Substitutions in an antibody Fv against a plasmid stabilization protein

A histidine on a loop of the target sat amid side chains from both antibody chains. The target was a plasmid stabilization system protein from Cyanobacteriota, and the binder was an antibody Fv. Every structure and binding effect here was computed, so each is a plausible estimate rather than a measurement.

Target sequence: MTKRIIITPKASQDIDDHFMYISSINQNAALRFFDAVRETLANLARMSEIGSLYPINNVHLEKLRRWSVKGFEKYLIFYLSFEDRILIVRILHSARDIERILKEE

Starting design: VH: EVQLVQSGAEVKKPGESLKISCKGSGYNFSEDSIGWVRQMPGKGLEWMGIINLAYDNIRYSPSFQGQVTISADKSITTAYLQWSSLKASDTAMYYCARVNKSLPFPILALWGQGTLVTVSS VL: DIVMTQTPLSSPVTLGQPASISCRSSQSVVTEYGIILLSWLQQRPGQPPRLLIYEASRRFSGVPDRFSGSGAGTDFTLKISRVEAEDVGVYYCMQNNKIPFTFGGGTKVEIK

Here is the predicted structure of the unmutated complex.
Amino acid sequence: MTKRIIITPKASQDIDDHFMYISSINQNAALRFFDAVRETLANLARMSEIGSLYPINNVHLEKLRRWSVKGFEKYLIFYLSFEDRILIVRILHSARDIERILKEE
Amino acid sequence: EVQLVQSGAEVKKPGESLKISCKGSGYNFSEDSIGWVRQMPGKGLEWMGIINLAYDNIRYSPSFQGQVTISADKSITTAYLQWSSLKASDTAMYYCARVNKSLPFPILALWGQGTLVTVSS
Amino acid sequence: DIVMTQTPLSSPVTLGQPASISCRSSQSVVTEYGIILLSWLQQRPGQPPRLLIYEASRRFSGVPDRFSGSGAGTDFTLKISRVEAEDVGVYYCMQNNKIPFTFGGGTKVEIK
């Protein structure tokens, strides 16, 4: 019962931006980050209800869920769970103003 | 099957208050959303508003903002629609409806049986 | 507000023949994430509305496969492939993209 993974353009850009930032510090960590994202998304596709509900005042993001990238706990995956798919909305670092960012979407 | 059971028909006079109820069963009420819809006699459907019980967010149609109050009591799995002062133009059928729990959007999937409110002098 | 316009207002249909109902929105009913927030409801005489189709084309649980939805952008269609007596009622489209959520004016399907 593995759901299809749909990554939004913004979430795809988030992954690229995080990869570039981490690579500027440690190239091996950047490779591990990319692998960790892929592994974490695969796990979410299998068990999409494990992410905690993240309340946000945006009618398009009702029942938005949050889950950490495995091994990179400060990087948070924000996603929506459907019957047949998960939609990856954003992947954001916990230090950012997440509520402001998600309300603007 | 999940059921929404609404309170019975009401006959009221203009100026009276009224609170009608929508009781849920067979689901996790506190993680859901309940919407309210008006159907005036012989007319179509009008969305009045919705309460998201996960974080107590209430959103009204502008046409109903300030005219009704949407609320809920999670301890008895009941949503409410209330008027402080009824008008004859409030005569209508009122439905509550539950958002589909499998979807992250306020799509009104399961509907109560309706409560007929009649306001006349 | 997003205005939902349904045609026809009335659709008399011979038993076993198809019916087709159109809904047009004044603005997009598609989210920034590409999800179409367009639903079809059925209201049989004396009954509450019942969800038939969501996300423009997805049948809700327990809805017969003679009901199908299609469309994109602002133009949507509900089709009943072979109308049965139990299909008599009023059909509404509804959008959930922008508050206030709005319904079409309804299309009455009846047996002629």

Antibody residues are marked heavy or light and numbered sequentially along each chain. Each variant was built on and compared with the incumbent, the best design up to that point.

1. Changing light glutamate 55 to tryptophan was predicted to be severely damaging. This CDR-L2 glutamate had formed a salt bridge with target Arg85, and the variant could not be docked reliably. Lost charge, added bulk or both may have been responsible.

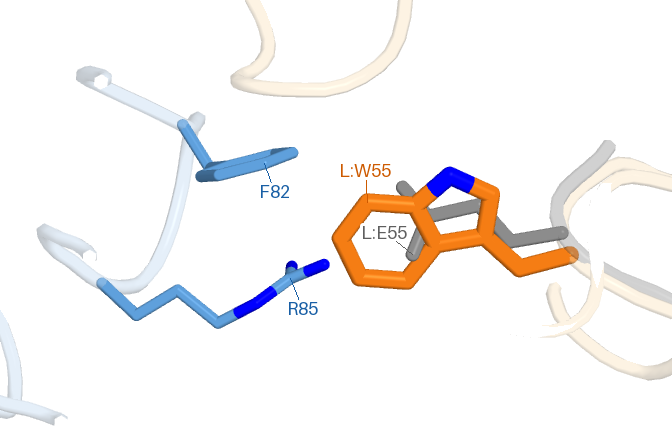
Light glutamate 55 to tryptophan, overlaid on the earlier pose near target Phe82 and Arg85, with the old side chain gray, the new one orange and target residues blue. The close-ups each come from a single predicted structure, whose polar contacts are dashed; the description keeps to bonds found in a majority of the models.

2. With heavy leucine 103 to histidine, the modelled interface improved greatly, and this variant became the incumbent. The CDR-H3 leucine had only grazed target Lys63, whereas histidine rested against target Phe82, plausibly a favorable pairing of rings. Neighbors adjusted too: heavy Phe105 reached target Leu80, and heavy Asn57 replaced heavy Asn52 in hydrogen bonding to target Glu62.

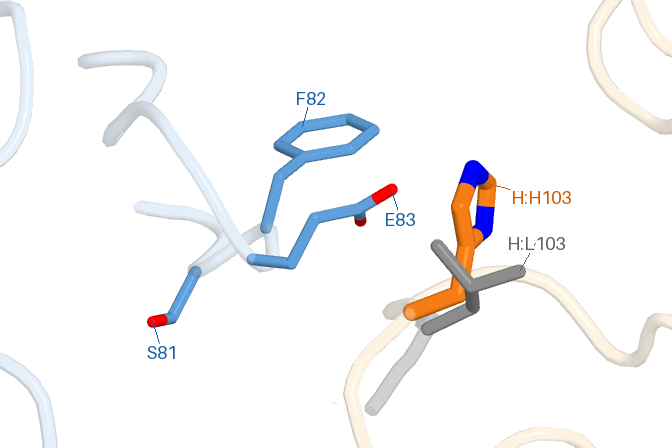
Heavy leucine 103 to histidine, with target Ser81, Phe82 and Glu83.

3. Light isoleucine 99 to glycine had a strongly negative predicted effect. From CDR-L3, isoleucine had covered target Val59, and without it no dependable binding arrangement emerged. Glycine removed that hydrophobic surface and may also have loosened the loop.

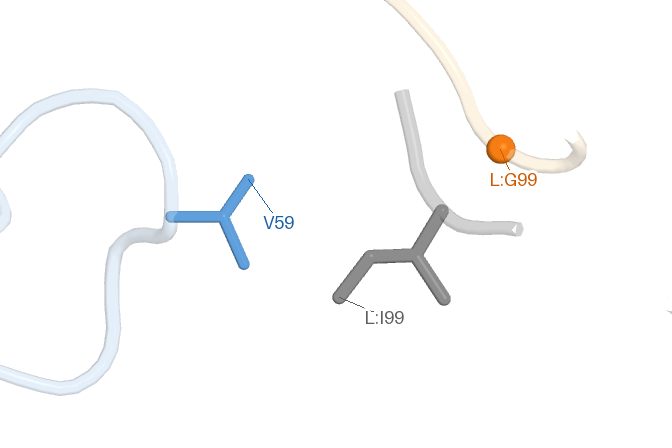
Light isoleucine 99 to glycine, with target Val59.

4. The variant carrying light leucine 37 to isoleucine underperformed in silico. Both side chains, in CDR-L1, merely brushed target His60. Elsewhere, heavy Pro104 left target Ser81 and the backbone of heavy His103 gained a hydrogen bond to target Lys63, but these shifts offered no clear explanation.

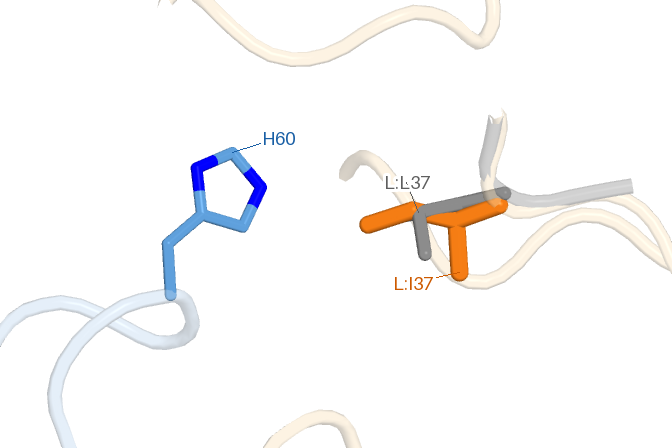
Light leucine 37 to isoleucine, with target His60.

5. Light tyrosine 33 to alanine was predicted to be highly deleterious. The CDR-L1 tyrosine had lain against target Thr8, Leu61, Leu87 and Val89 while hydrogen bonding to target Glu105. The variant yielded no trustworthy complex, presumably because a methyl group could neither cover that largely hydrophobic patch nor supply the bond.

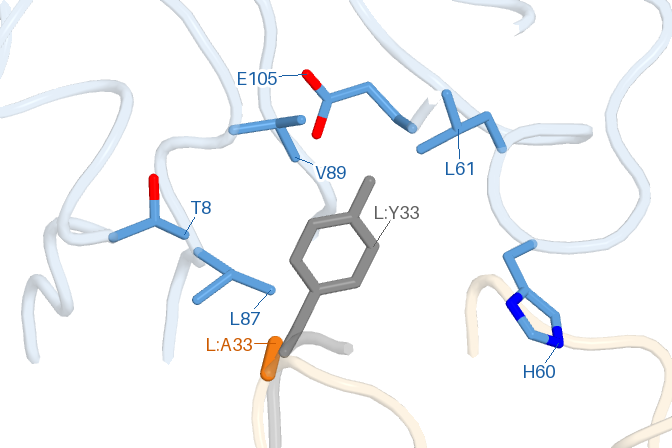
Light tyrosine 33 to alanine, with target Thr8, Leu61, Leu87, Val89 and Glu105.

6. Light glutamate 32 to histidine was predicted to be neutral, and the incumbent stayed. This CDR-L1 position gave up its hydrogen bond to target His60 and only skimmed target Glu105. A new bond from heavy Tyr55 to the backbone of target Glu62 may have compensated, or the original bond mattered little.

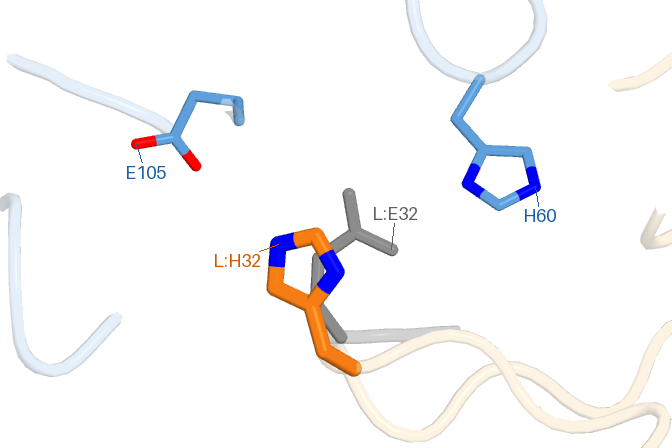
Light glutamate 32 to histidine, with target His60 and Glu105.

7. On changing light leucine 37 to phenylalanine, the modelled interface deteriorated sharply. No convincing placement remained, which leucine's marginal contact with target His60 did not explain. Since isoleucine had also fared poorly, leucine's particular shape may have supported the surrounding loops.

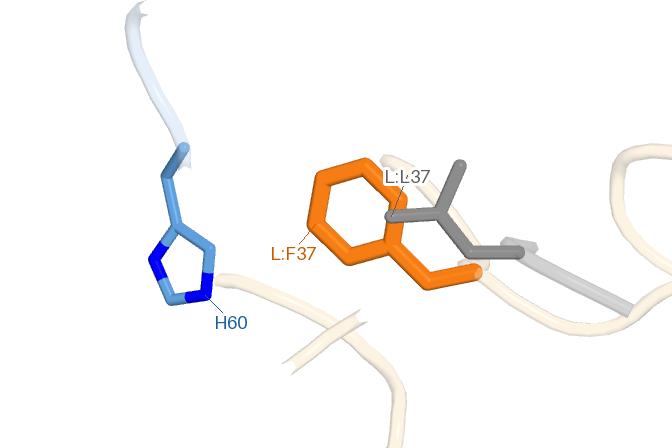
Light leucine 37 to phenylalanine, with target His60.

8. The predicted effect of heavy tyrosine 55 to glutamate was negative. In CDR-H2, the ring had leaned on target Leu53 and Pro55. Glutamate kept the proline contact and hydrogen bonded to the backbone of target Lys63, but lost the leucine and brought negative charge near target Glu62, costs that probably outweighed the gain.

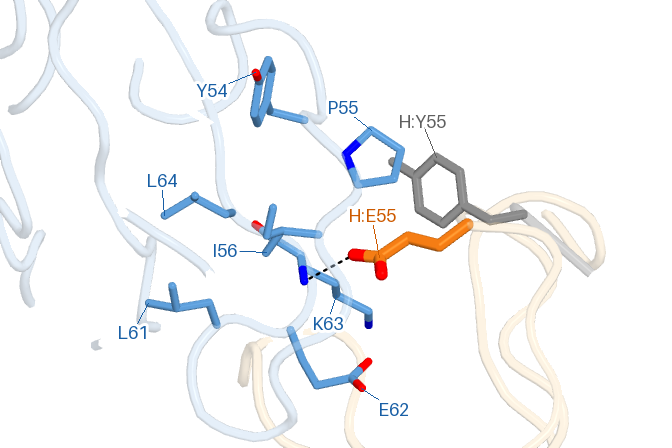
Heavy tyrosine 55 to glutamate, with target Pro55, Glu62 and Lys63.

9. Light tyrosine 33 to isoleucine underperformed badly in silico. Isoleucine still touched target Thr8 and Leu87, but lost target Leu61, Val89 and the hydrogen bond to Glu105. As with alanine, a nonpolar side chain apparently could not replace a long ring with a polar tip.

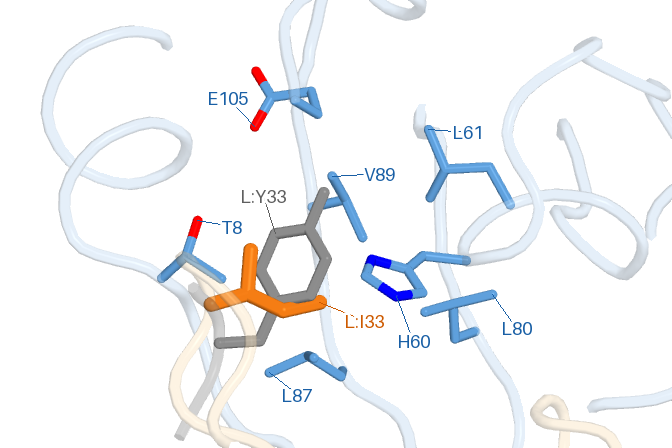
Light tyrosine 33 to isoleucine, with target Thr8, Leu61, Leu87, Val89 and Glu105.

10. Heavy phenylalanine 105 to arginine was predicted to be very damaging. This CDR-H3 ring had nestled among target His60, Leu80 and Phe82, and the variant found no credible fit. Burying a charge in such mostly nonpolar surroundings was probably too costly.

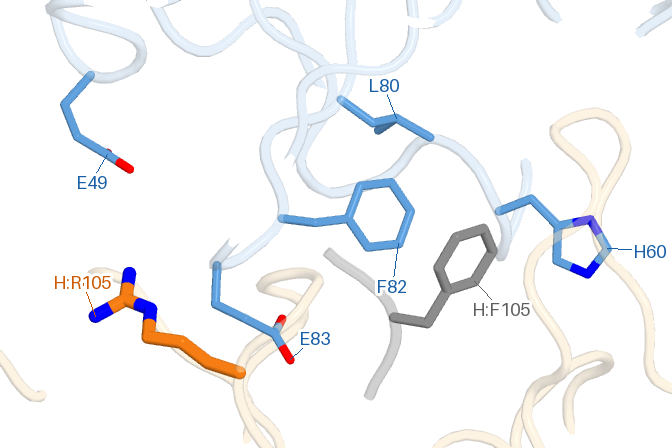
Heavy phenylalanine 105 to arginine, overlaid on the earlier pose near target His60, Leu80 and Phe82.

11. With light asparagine 97 to alanine, the modelled interface deteriorated. The CDR-L3 asparagine had hydrogen bonded to target His60 through both backbone and side chain, and alanine kept only the backbone bond. Light Glu32 also let go of that histidine, suggesting that the amide helped organize the polar contacts around it.

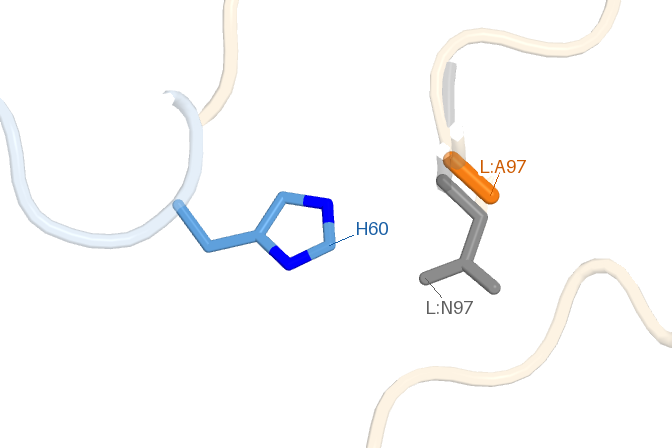
Light asparagine 97 to alanine, with target His60.

12. Heavy arginine 59 to histidine was predicted to be deleterious. From CDR-H2, arginine had hydrogen bonded to target Asn57, lain along target Val59 and formed a salt bridge with target Glu62. Histidine only touched and hydrogen bonded to the glutamate, probably because it was shorter and largely uncharged.

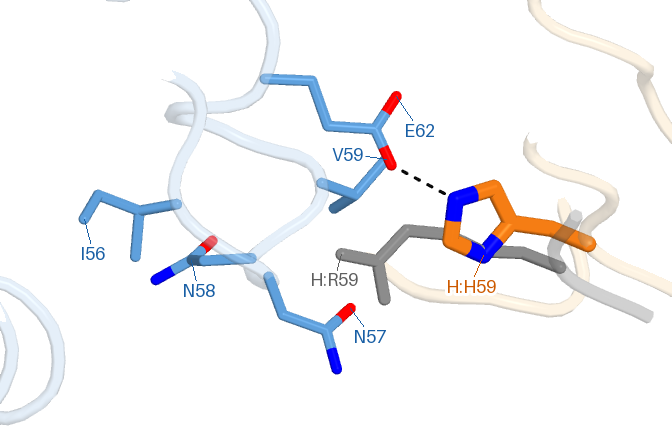
Heavy arginine 59 to histidine, with target Asn57, Val59 and Glu62.

13. The variant carrying heavy asparagine 57 to arginine outperformed the incumbent in silico and replaced it. The CDR-H2 asparagine had hydrogen bonded to target Glu62, whereas arginine formed a salt bridge there and hydrogen bonded to the backbone of target Ile56. Heavy Asn52 also regained its bond to the glutamate. Length and positive charge seemed to suit this target loop.

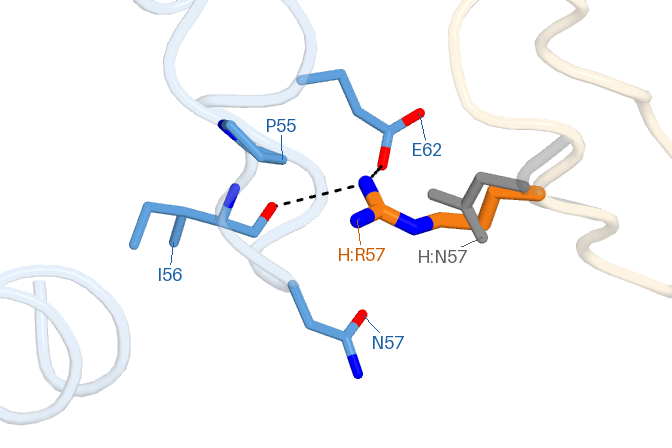
Heavy asparagine 57 to arginine, with target Ile56 and Glu62.

14. Light tyrosine 33 to isoleucine, repeated on the new incumbent, again had a strongly negative predicted effect. Isoleucine retained target Leu87 and Val89, but lost target Leu61 and the bond to Glu105. The added heavy-chain arginine apparently did not make the tyrosine dispensable.

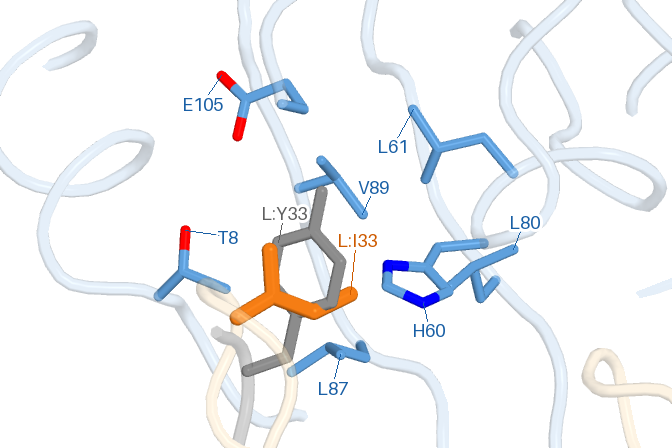
Light tyrosine 33 to isoleucine, with target Leu61, Leu87, Val89 and Glu105.

15. Heavy serine 102 to glycine was predicted to be tolerated, without gain, and was not kept. Either residue at this CDR-H3 position hydrogen bonded to target Glu83, backbone to backbone, which probably explained why the side chain mattered little.

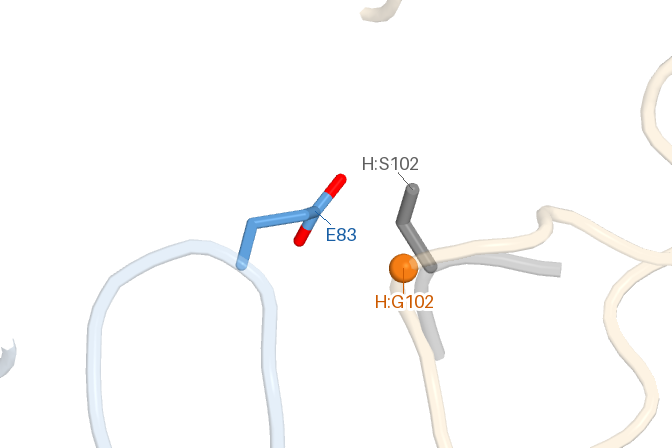
Heavy serine 102 to glycine, with target Glu83.

The best design was variant 13, which combined heavy leucine 103 to histidine with heavy asparagine 57 to arginine. It far outperformed the starting design in silico, and its interface was predicted with confidence.

Final design: VH: EVQLVQSGAEVKKPGESLKISCKGSGYNFSEDSIGWVRQMPGKGLEWMGIINLAYDRIRYSPSFQGQVTISADKSITTAYLQWSSLKASDTAMYYCARVNKSHPFPILALWGQGTLVTVSS VL: DIVMTQTPLSSPVTLGQPASISCRSSQSVVTEYGIILLSWLQQRPGQPPRLLIYEASRRFSGVPDRFSGSGAGTDFTLKISRVEAEDVGVYYCMQNNKIPFTFGGGTKVEIK

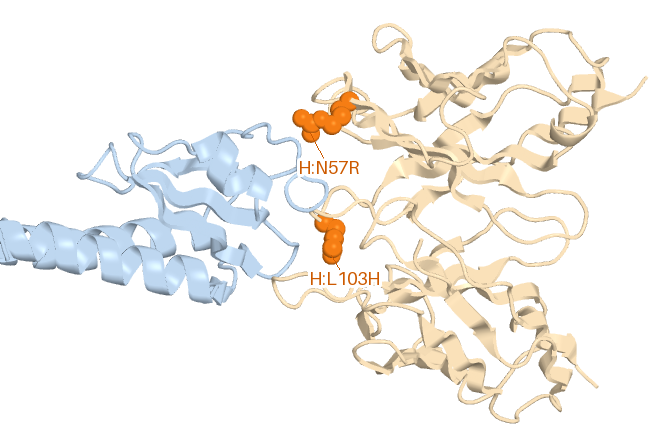
The final complex, with the target pale blue, the binder pale orange and side chains differing from the start as orange spheres.

For this target, the predictions favored rings on the hydrophobic patches: histidine at heavy 103 and phenylalanine at heavy 105 against target Phe82, and tyrosine at light 33 across target Leu61, Leu87 and Val89, with its hydroxyl available to target Glu105. They favored complementary charges, with arginines at heavy 57 and 59 around target Glu62 and glutamate at light 55 facing target Arg85. They also preferred keeping light Asn97 at target His60, light Ile99 on target Val59, heavy Tyr55 on target Pro55, and leucine at light 37. They disfavored trimming the packing side chains, reshaping light 37, placing an acid beside target Glu62, and pushing a charge into the patch around target Leu80 and Phe82.